Mutating a nanobody against a YraN family protein

The target was a YraN family protein from Veillonella montpellierensis.

Target sequence, possibly a single domain: MDSKLFNKRWLGQHGEEKAVSYLIKKGYHILSTNYTCPFGEIDIIAMIDEMIVFVEVKTRTSIRYGIPIEAVNWKKRQHIKKTAFHYIDQEGLYDRNIRFDVIAIVVHDDDSYDIEHYEMCF

Starting nanobody, numbered sequentially along the chain like the target: QVQLQESGGGLVQAGGSLRLSCAASGSIDNILQMGWYRQAPGKEREFVAGINDKGVTAYADSVKGRFTISRDNDTVYLQMNSLKPEDTAVYYCAAIVESPEDPGGVLLYWGQGTQVTVSS

This is the structural model for those sequences.
């Protein structure tokens, strides 16, 4: 059985689940997944050390050494921030520190993957 | 694969207390986090409290200091003190479980919910 092909297709569908597991193992608590409001969506909302962390998850293939993480473009950043403030209002979290992170799930040619976690990315 | 059964909801006067229980059964060896969420009529489901497999807890600001989450093996409890009418909601137990079929993946399970009503 060719596990390489199966894992690539499956990993593309389930990258957010990999990120959730990674975050929990790093000591985060998951507050919400796929949070949606009229302003946009946030993939993962988590908490660590009283801080609220809003996480964008990206899945990509490993293509070249040294290629920097793709920036979340300005329009996407605005939607994420508006959505985050909607969540903060809904939950009454006005006095909490917040952070915006990116998690990249990087799939390699042998169907293994790495997780790159970029804290305070925007 | 995992079944969650809530109990302990009911009607209580403001200032009172309730204790919710959630028993997990089935393939429970890989539970990474259990917790409670709630949904009031016309509102989104919101996080209330969570506890991970190392016993570390987290709380929403709205319940911190009044609610206490704890875990005994495959059962999680939510002690709710100093209840307010604003706490009226359906409370759902949730579990995040490591997937046996996809290393590093997770599955999210929900209970059916238990009603908590706080009268003034």

All structures and binding changes here were computed from modelled interfaces, and none was measured.

Once p.Asp102Asn and p.Gly104Asp were in the nanobody's CDR3, affinity was predicted to be lower than for the starting design, which remained the baseline. Asp102 had formed a salt bridge with target Lys18 and rested against target Trp10, while Gly104 had grazed the helix bearing Lys18. The mutant could not be placed reliably on the target. Neutralizing Asp102 may have cost the bridge, and the new aspartate may have been repelled by target Glu17.

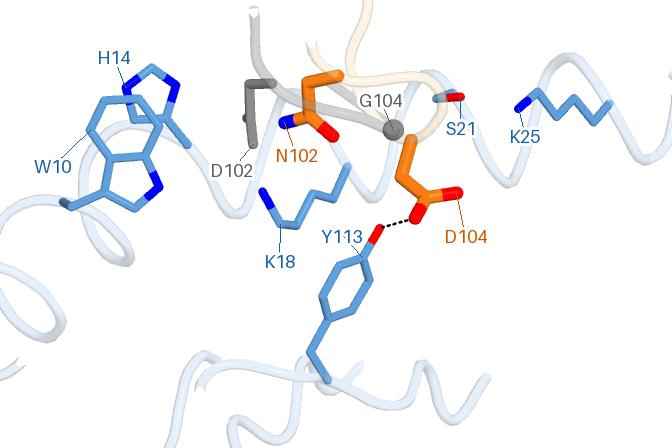
Mutations p.Asp102Asn and p.Gly104Asp near target Trp10, His14, Lys18 and Ser21, with old side chains gray, new ones orange and target residues blue. Only one of the repeated predictions is pictured each time, with dashes for its possible hydrogen bonds; only those that persist from model to model count as bonds in the text.

With p.Gly104Ala and p.Gly105Phe introduced, modelled affinity fell sharply, and the baseline was kept. Both CDR3 glycines had lain lightly against target Glu17 and Lys18, and the mutant had no dependable binding mode. Glycine takes little room and permits backbone angles that other residues resist, so the loop may have needed either property.

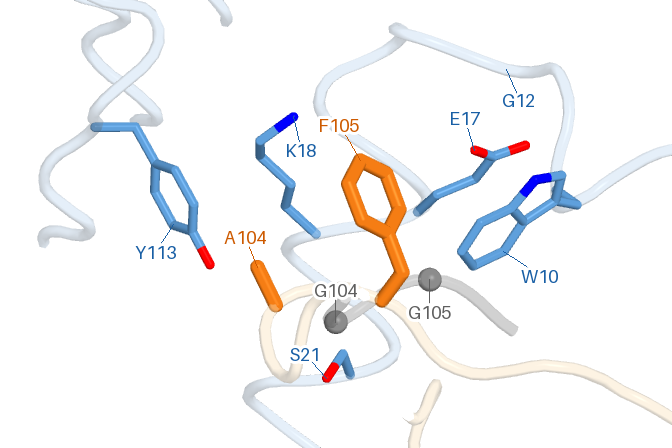
Mutations p.Gly104Ala and p.Gly105Phe near target Trp10, Glu17, Lys18 and Ser21.

Applied to the baseline, p.Ile51Gln, p.Asp102Met and p.Gly104Thr were predicted to disfavor binding strongly and were discarded. Ile51, in CDR2, had only brushed target His29. In CDR3, methionine removed the charge that paired with target Lys18, and threonine added a branched side chain. With no credible complex to inspect, the loss could not be apportioned.

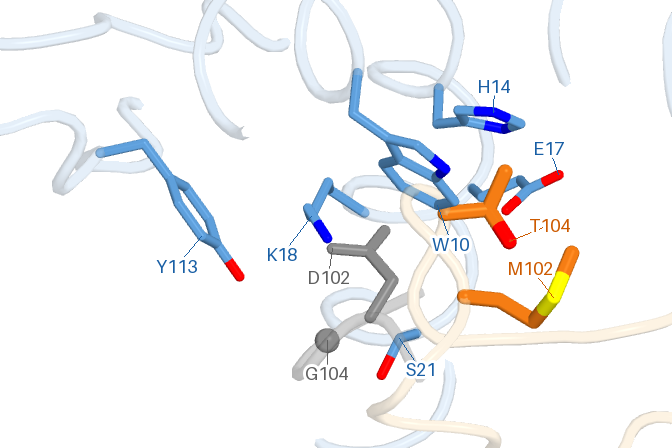
Mutations p.Asp102Met and p.Gly104Thr, overlaid on the baseline pose, near target Trp10, Glu17 and Lys18.

Once p.Gln33His and p.Tyr59Trp were in the sequence, expected affinity was much lower, and the baseline stood. Gln33, in CDR1, had lain against target His29 and hydrogen-bonded to the backbone of Ile30 in the same strand. Tyr59, in CDR2, had bonded to target Arg96 through its own backbone. The mutant's position was uncertain, but a rigid histidine might not have reproduced glutamine's reach.

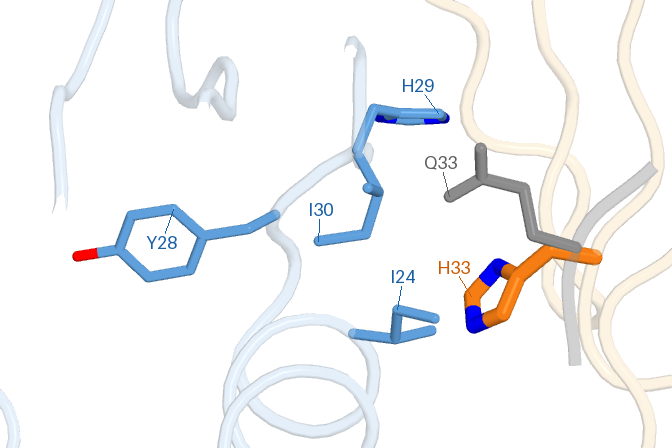
Mutation p.Gln33His, overlaid on the baseline pose, near target His29 and Ile30.

With p.Asn52Arg, p.Val56Arg and p.Glu101Ser introduced, predicted affinity rose, and this mutant became the baseline. Asn52, in CDR2, had scarcely reached target His29, whereas arginine packed against it and Gly27 and hydrogen-bonded to the Gly27 backbone. Arg56 kept valine's backbone bond to His29 but lost the packing, and position 101 made no lasting contact in either form. Better coverage by residue 52 was thus the likeliest explanation, although it was not tested alone.

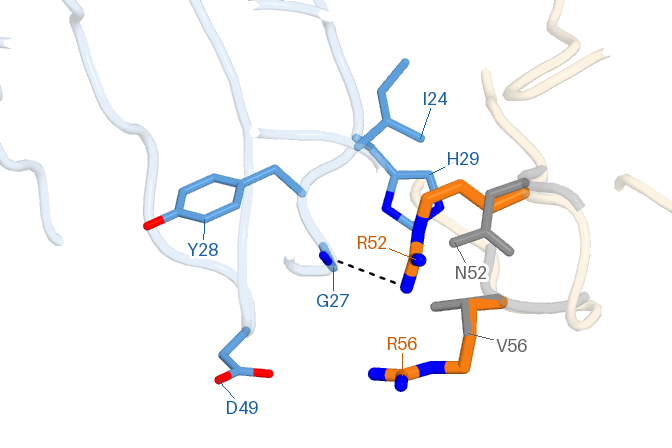
Mutations p.Asn52Arg and p.Val56Arg near target Ile24, Gly27, His29 and Asp49.

Applied to this baseline, p.Leu32Thr and p.Ile51Thr greatly weakened computed binding and were dropped. Leu32, in CDR1, had nestled against Ser21 and Ile24 on the target helix, while Ile51 had hardly met the target. No trustworthy complex emerged. Shorter, more polar threonines could have left Ile24 poorly covered or unsettled the nanobody's own packing.

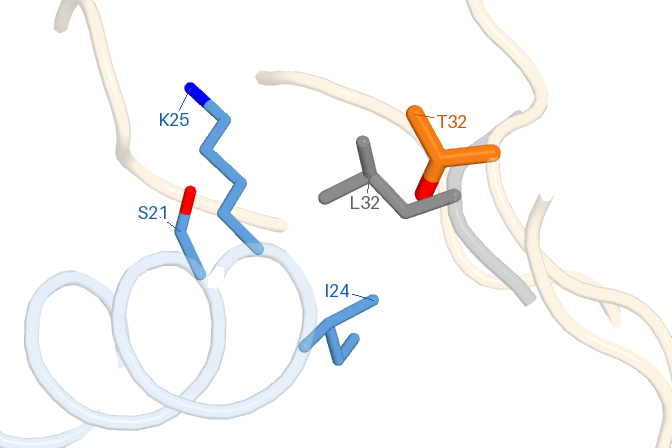
Mutation p.Leu32Thr, overlaid on the baseline pose, near target Ser21, Ile24 and Lys25.

Once p.Gln33Asp and p.Gly104Pro were present, affinity was predicted to be far lower, so neither was retained. Aspartate is shorter than glutamine and lacks the amide that could donate a hydrogen bond to the backbone of target Ile30, while proline restricts a loop that glycine leaves free. Either might explain why the mutant found no convincing pose.

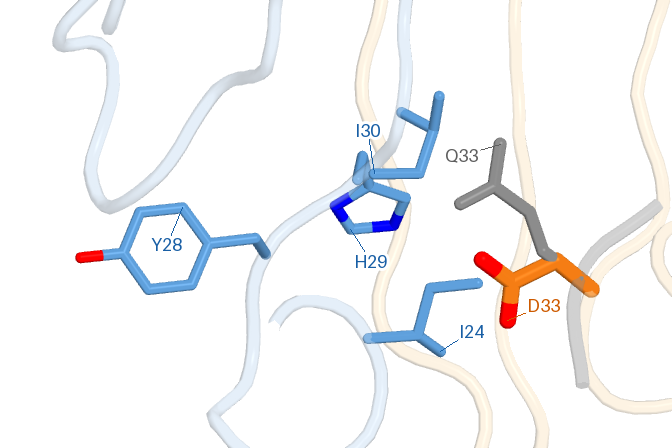
Mutation p.Gln33Asp, overlaid on the baseline pose, near target Ile24, His29 and Ile30.

With p.Arg56Leu and p.Gly104Gln introduced, modelled affinity dropped steeply, leaving the baseline unchanged. The binding mode became unclear. Arg56 had bonded to target His29 through its backbone, which leucine could in principle also do, so suspicion fell more on the added side chain at 104.

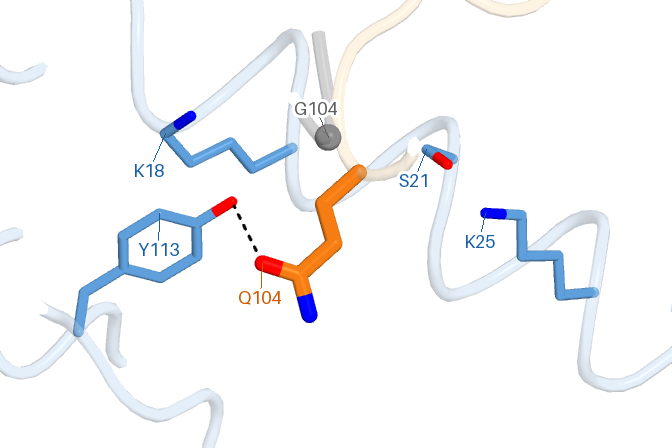
Mutation p.Gly104Gln near target Lys18, Ser21, Lys25 and Tyr113.

Applied to the baseline, p.Arg52Tyr and p.Gly104Ile were expected to hinder binding severely and were set aside. Tyrosine replaced the flexible arginine that had reached the backbone of target Gly27, and isoleucine put bulk beside the helix. No reliable placement was found, and since Gly104 had changed again, the result said little about tyrosine itself.

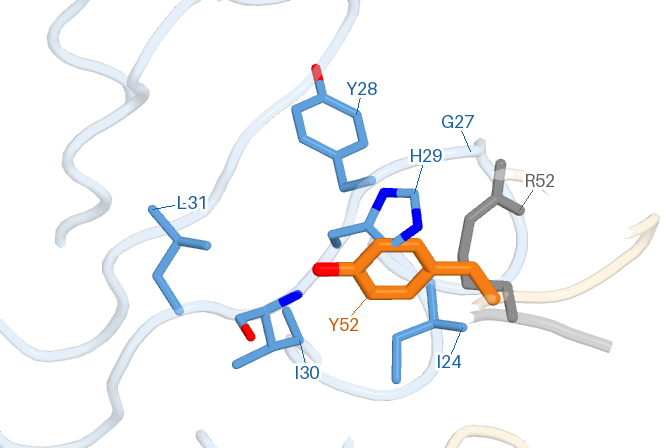
Mutation p.Arg52Tyr, overlaid on the baseline pose, near target Ile24, Gly27 and His29.

Once p.Ala58Ser and p.Pro103Tyr were in the sequence, computed affinity was much lower, and the baseline was kept. Ala58, in CDR2, had packed against target His29, and the backbone of Pro103 had hydrogen-bonded to target Lys18. The complex was too uncertain to read, but added polarity at 58 or an altered CDR3 turn could have contributed.

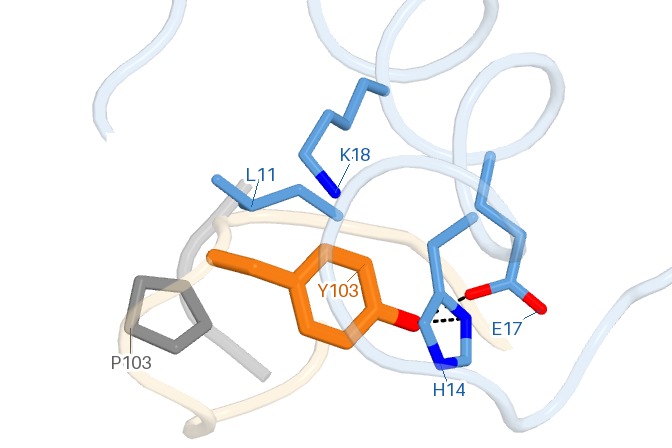
Mutation p.Pro103Tyr near target Leu11, His14, Glu17 and Lys18.

With p.Arg56Val and p.Ser99Lys introduced, predicted affinity rose substantially, giving a new baseline. The restored valine packed against target His29 again while keeping its backbone bond. In CDR3, Ser99 had made no persistent contact, but lysine formed a salt bridge with target Glu17, an acid lying close to the nanobody's own Asp102. Framework Glu44 also gained a hydrogen bond to target Tyr35. Both the packing and the charge pairing plausibly helped.

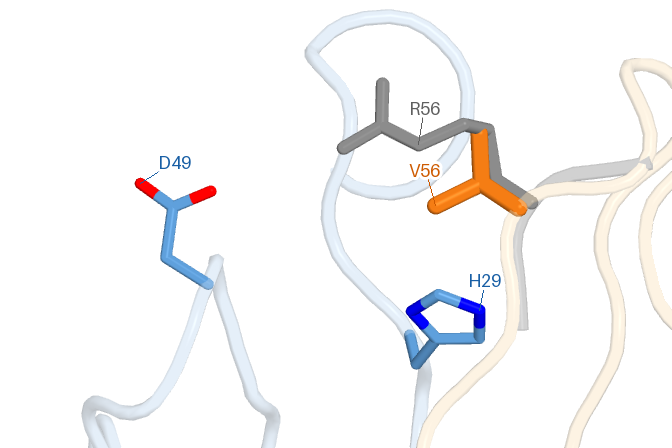
Mutation p.Arg56Val near target His29 and Asp49.

Applied to that baseline, p.Leu32Phe and p.Gly50Ile were predicted to disfavor binding heavily and were rejected. Phe32 kept leucine's contact with target Ile24 but lost Ser21. Ile50, in CDR2, pressed against target His29 and Leu31, where glycine had only skimmed His29. Framework Phe47 and CDR2 Arg52 gained contacts, but Gln33 lost its packing on His29, and the salt bridge from nanobody Glu98 to target Lys25 disappeared. The extra bulk apparently displaced interactions worth more than those it added.

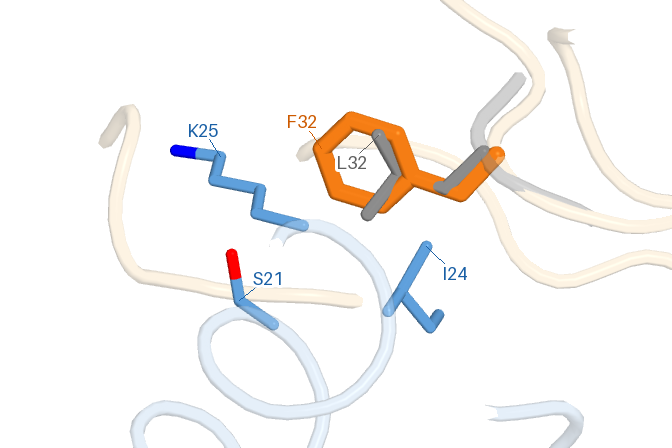
Mutation p.Leu32Phe near target Ser21, Ile24 and Lys25.

Once p.Arg52Ile and p.Leu108His were in the sequence, expected affinity was higher, and the mutant became the baseline. Ile52 kept arginine's packing against target Gly27 and His29 and added Ile24, a suitable hydrophobic partner. His108, in CDR3, just reached target Thr33, whereas leucine had made no steady contact. The backbone of nanobody Val106 gained a hydrogen bond to target Glu17, while Glu44 lost its bond to Tyr35. The nonpolar fit at 52 seemed the most direct explanation.

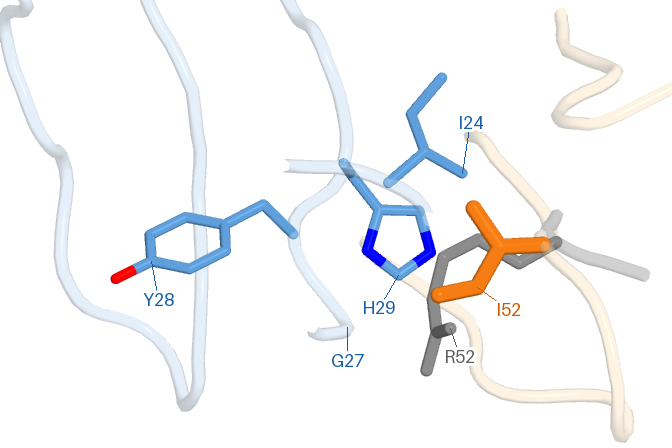
Mutation p.Arg52Ile near target Ile24, Gly27, Tyr28 and His29.

With p.Pro103Val and p.His108Ser introduced, modelled affinity fell, and both were discarded. Val103 preserved the backbone bond to target Lys18, but Ser108 lost the slight contact with Thr33. Farther away, framework Tyr37 lost its packing and hydrogen bond with target Leu31, and CDR3 Ile96 no longer packed against target Val20. The cost may therefore have come from a small shift in how the nanobody sat.

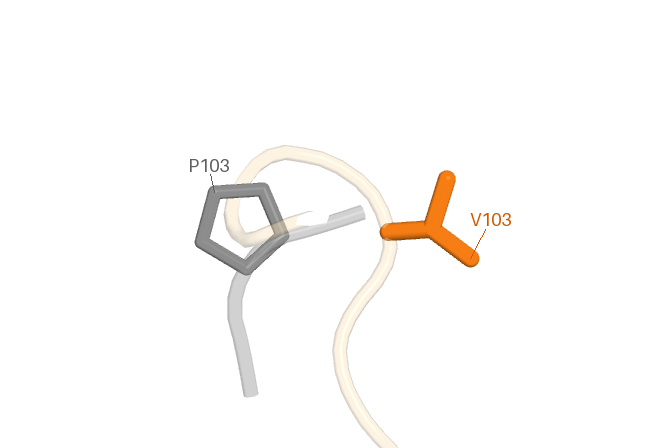
Mutation p.Pro103Val, with the baseline binder overlaid on the new pose and no target residue near enough to draw.

Applied to the baseline, p.Ile96Phe, p.Asp102Leu and p.Gly104Leu greatly reduced predicted binding and were not kept. Ile96 had fitted against the hydrophobic patch of target Val20, Ile24 and Ile30. The mutant had no well-defined pose. A phenyl ring may have overfilled that site, but the lost charge at 102 and the lost glycine were equally possible causes.

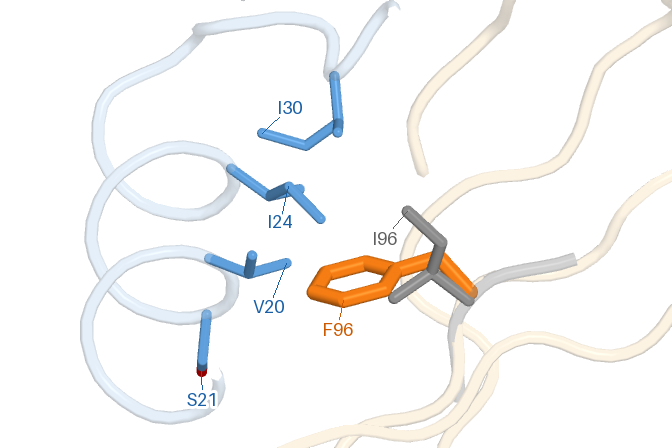
Mutation p.Ile96Phe, overlaid on the baseline pose, near target Val20, Ile24 and Ile30.

Once p.Ile51Val, p.Asp102Tyr and p.Gly105Arg were present, computed affinity was far lower, and the baseline stood. The nanobody bound in a different pose, with neither Val51 nor Tyr102 in steady contact, so the bridge to target Lys18 was gone. Arg105 had left the helix to pair with target Glu50, beside the like-charged Arg96. That salt bridge evidently did not compensate for the original arrangement.

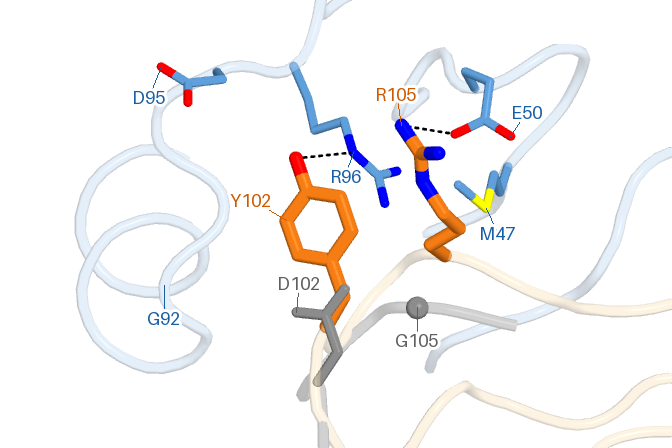
Mutations p.Asp102Tyr and p.Gly105Arg near target Met47, Glu50 and Arg96, with the baseline binder overlaid on the new pose.

With p.Glu98Asp and p.Gly104Ser introduced, predicted affinity fell markedly, and neither was adopted. Asp98 kept the salt bridge to target Lys25, and Ser104 now rested against target Trp10. However, nanobody Lys99 lost its bridge to target Glu17, and Tyr37 lost its packing on Leu31. Even these modest mutations appeared to reposition CDR3.

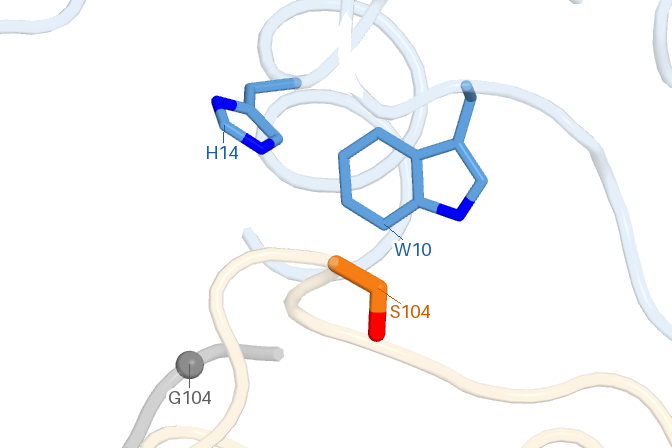
Mutation p.Gly104Ser near target Trp10 and His14, with the baseline binder overlaid on the new pose.

The best design thus differed from the start by p.Asn52Ile, p.Ser99Lys, p.Glu101Ser and p.Leu108His. Its interface was modelled with confidence, and its predicted binding was far stronger than the starting nanobody's.

Final sequence: QVQLQESGGGLVQAGGSLRLSCAASGSIDNILQMGWYRQAPGKEREFVAGIIDKGVTAYADSVKGRFTISRDNDTVYLQMNSLKPEDTAVYYCAAIVEKPSDPGGVLHYWGQGTQVTVSS

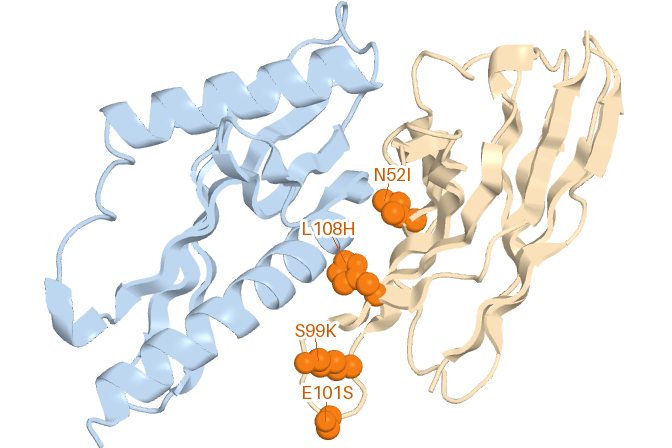
The final complex, with the target pale blue, the nanobody pale orange and side chains differing from the start shown as orange spheres.

Overall, the predictions favored aliphatic side chains at nanobody positions 32, 52, 96 and 106, covering the target surface around Val20, Ser21, Ile24 and Ile30. Along the target's His29 to Leu31 strand, they favored hydrogen bonds from Gln33 and Tyr37, packing by Phe47 and compact residues at 50, 56 and 58. The helix was best matched by opposite charges: nanobody Glu98 with target Lys25, Lys99 with Glu17, and Asp102 with Lys18. Framework Asp61 and Lys64 paired with target Arg96 and Glu50 in the best design, although neither was varied.

The predictions argued against added bulk at 32, 50 or 96, against removing the charge at 102, and against altering the Pro103, Gly104 and Gly105 segment. Every mutant lacking Gly104 fared worse, but each also carried another mutation, so these preferences remained inferences from combined changes.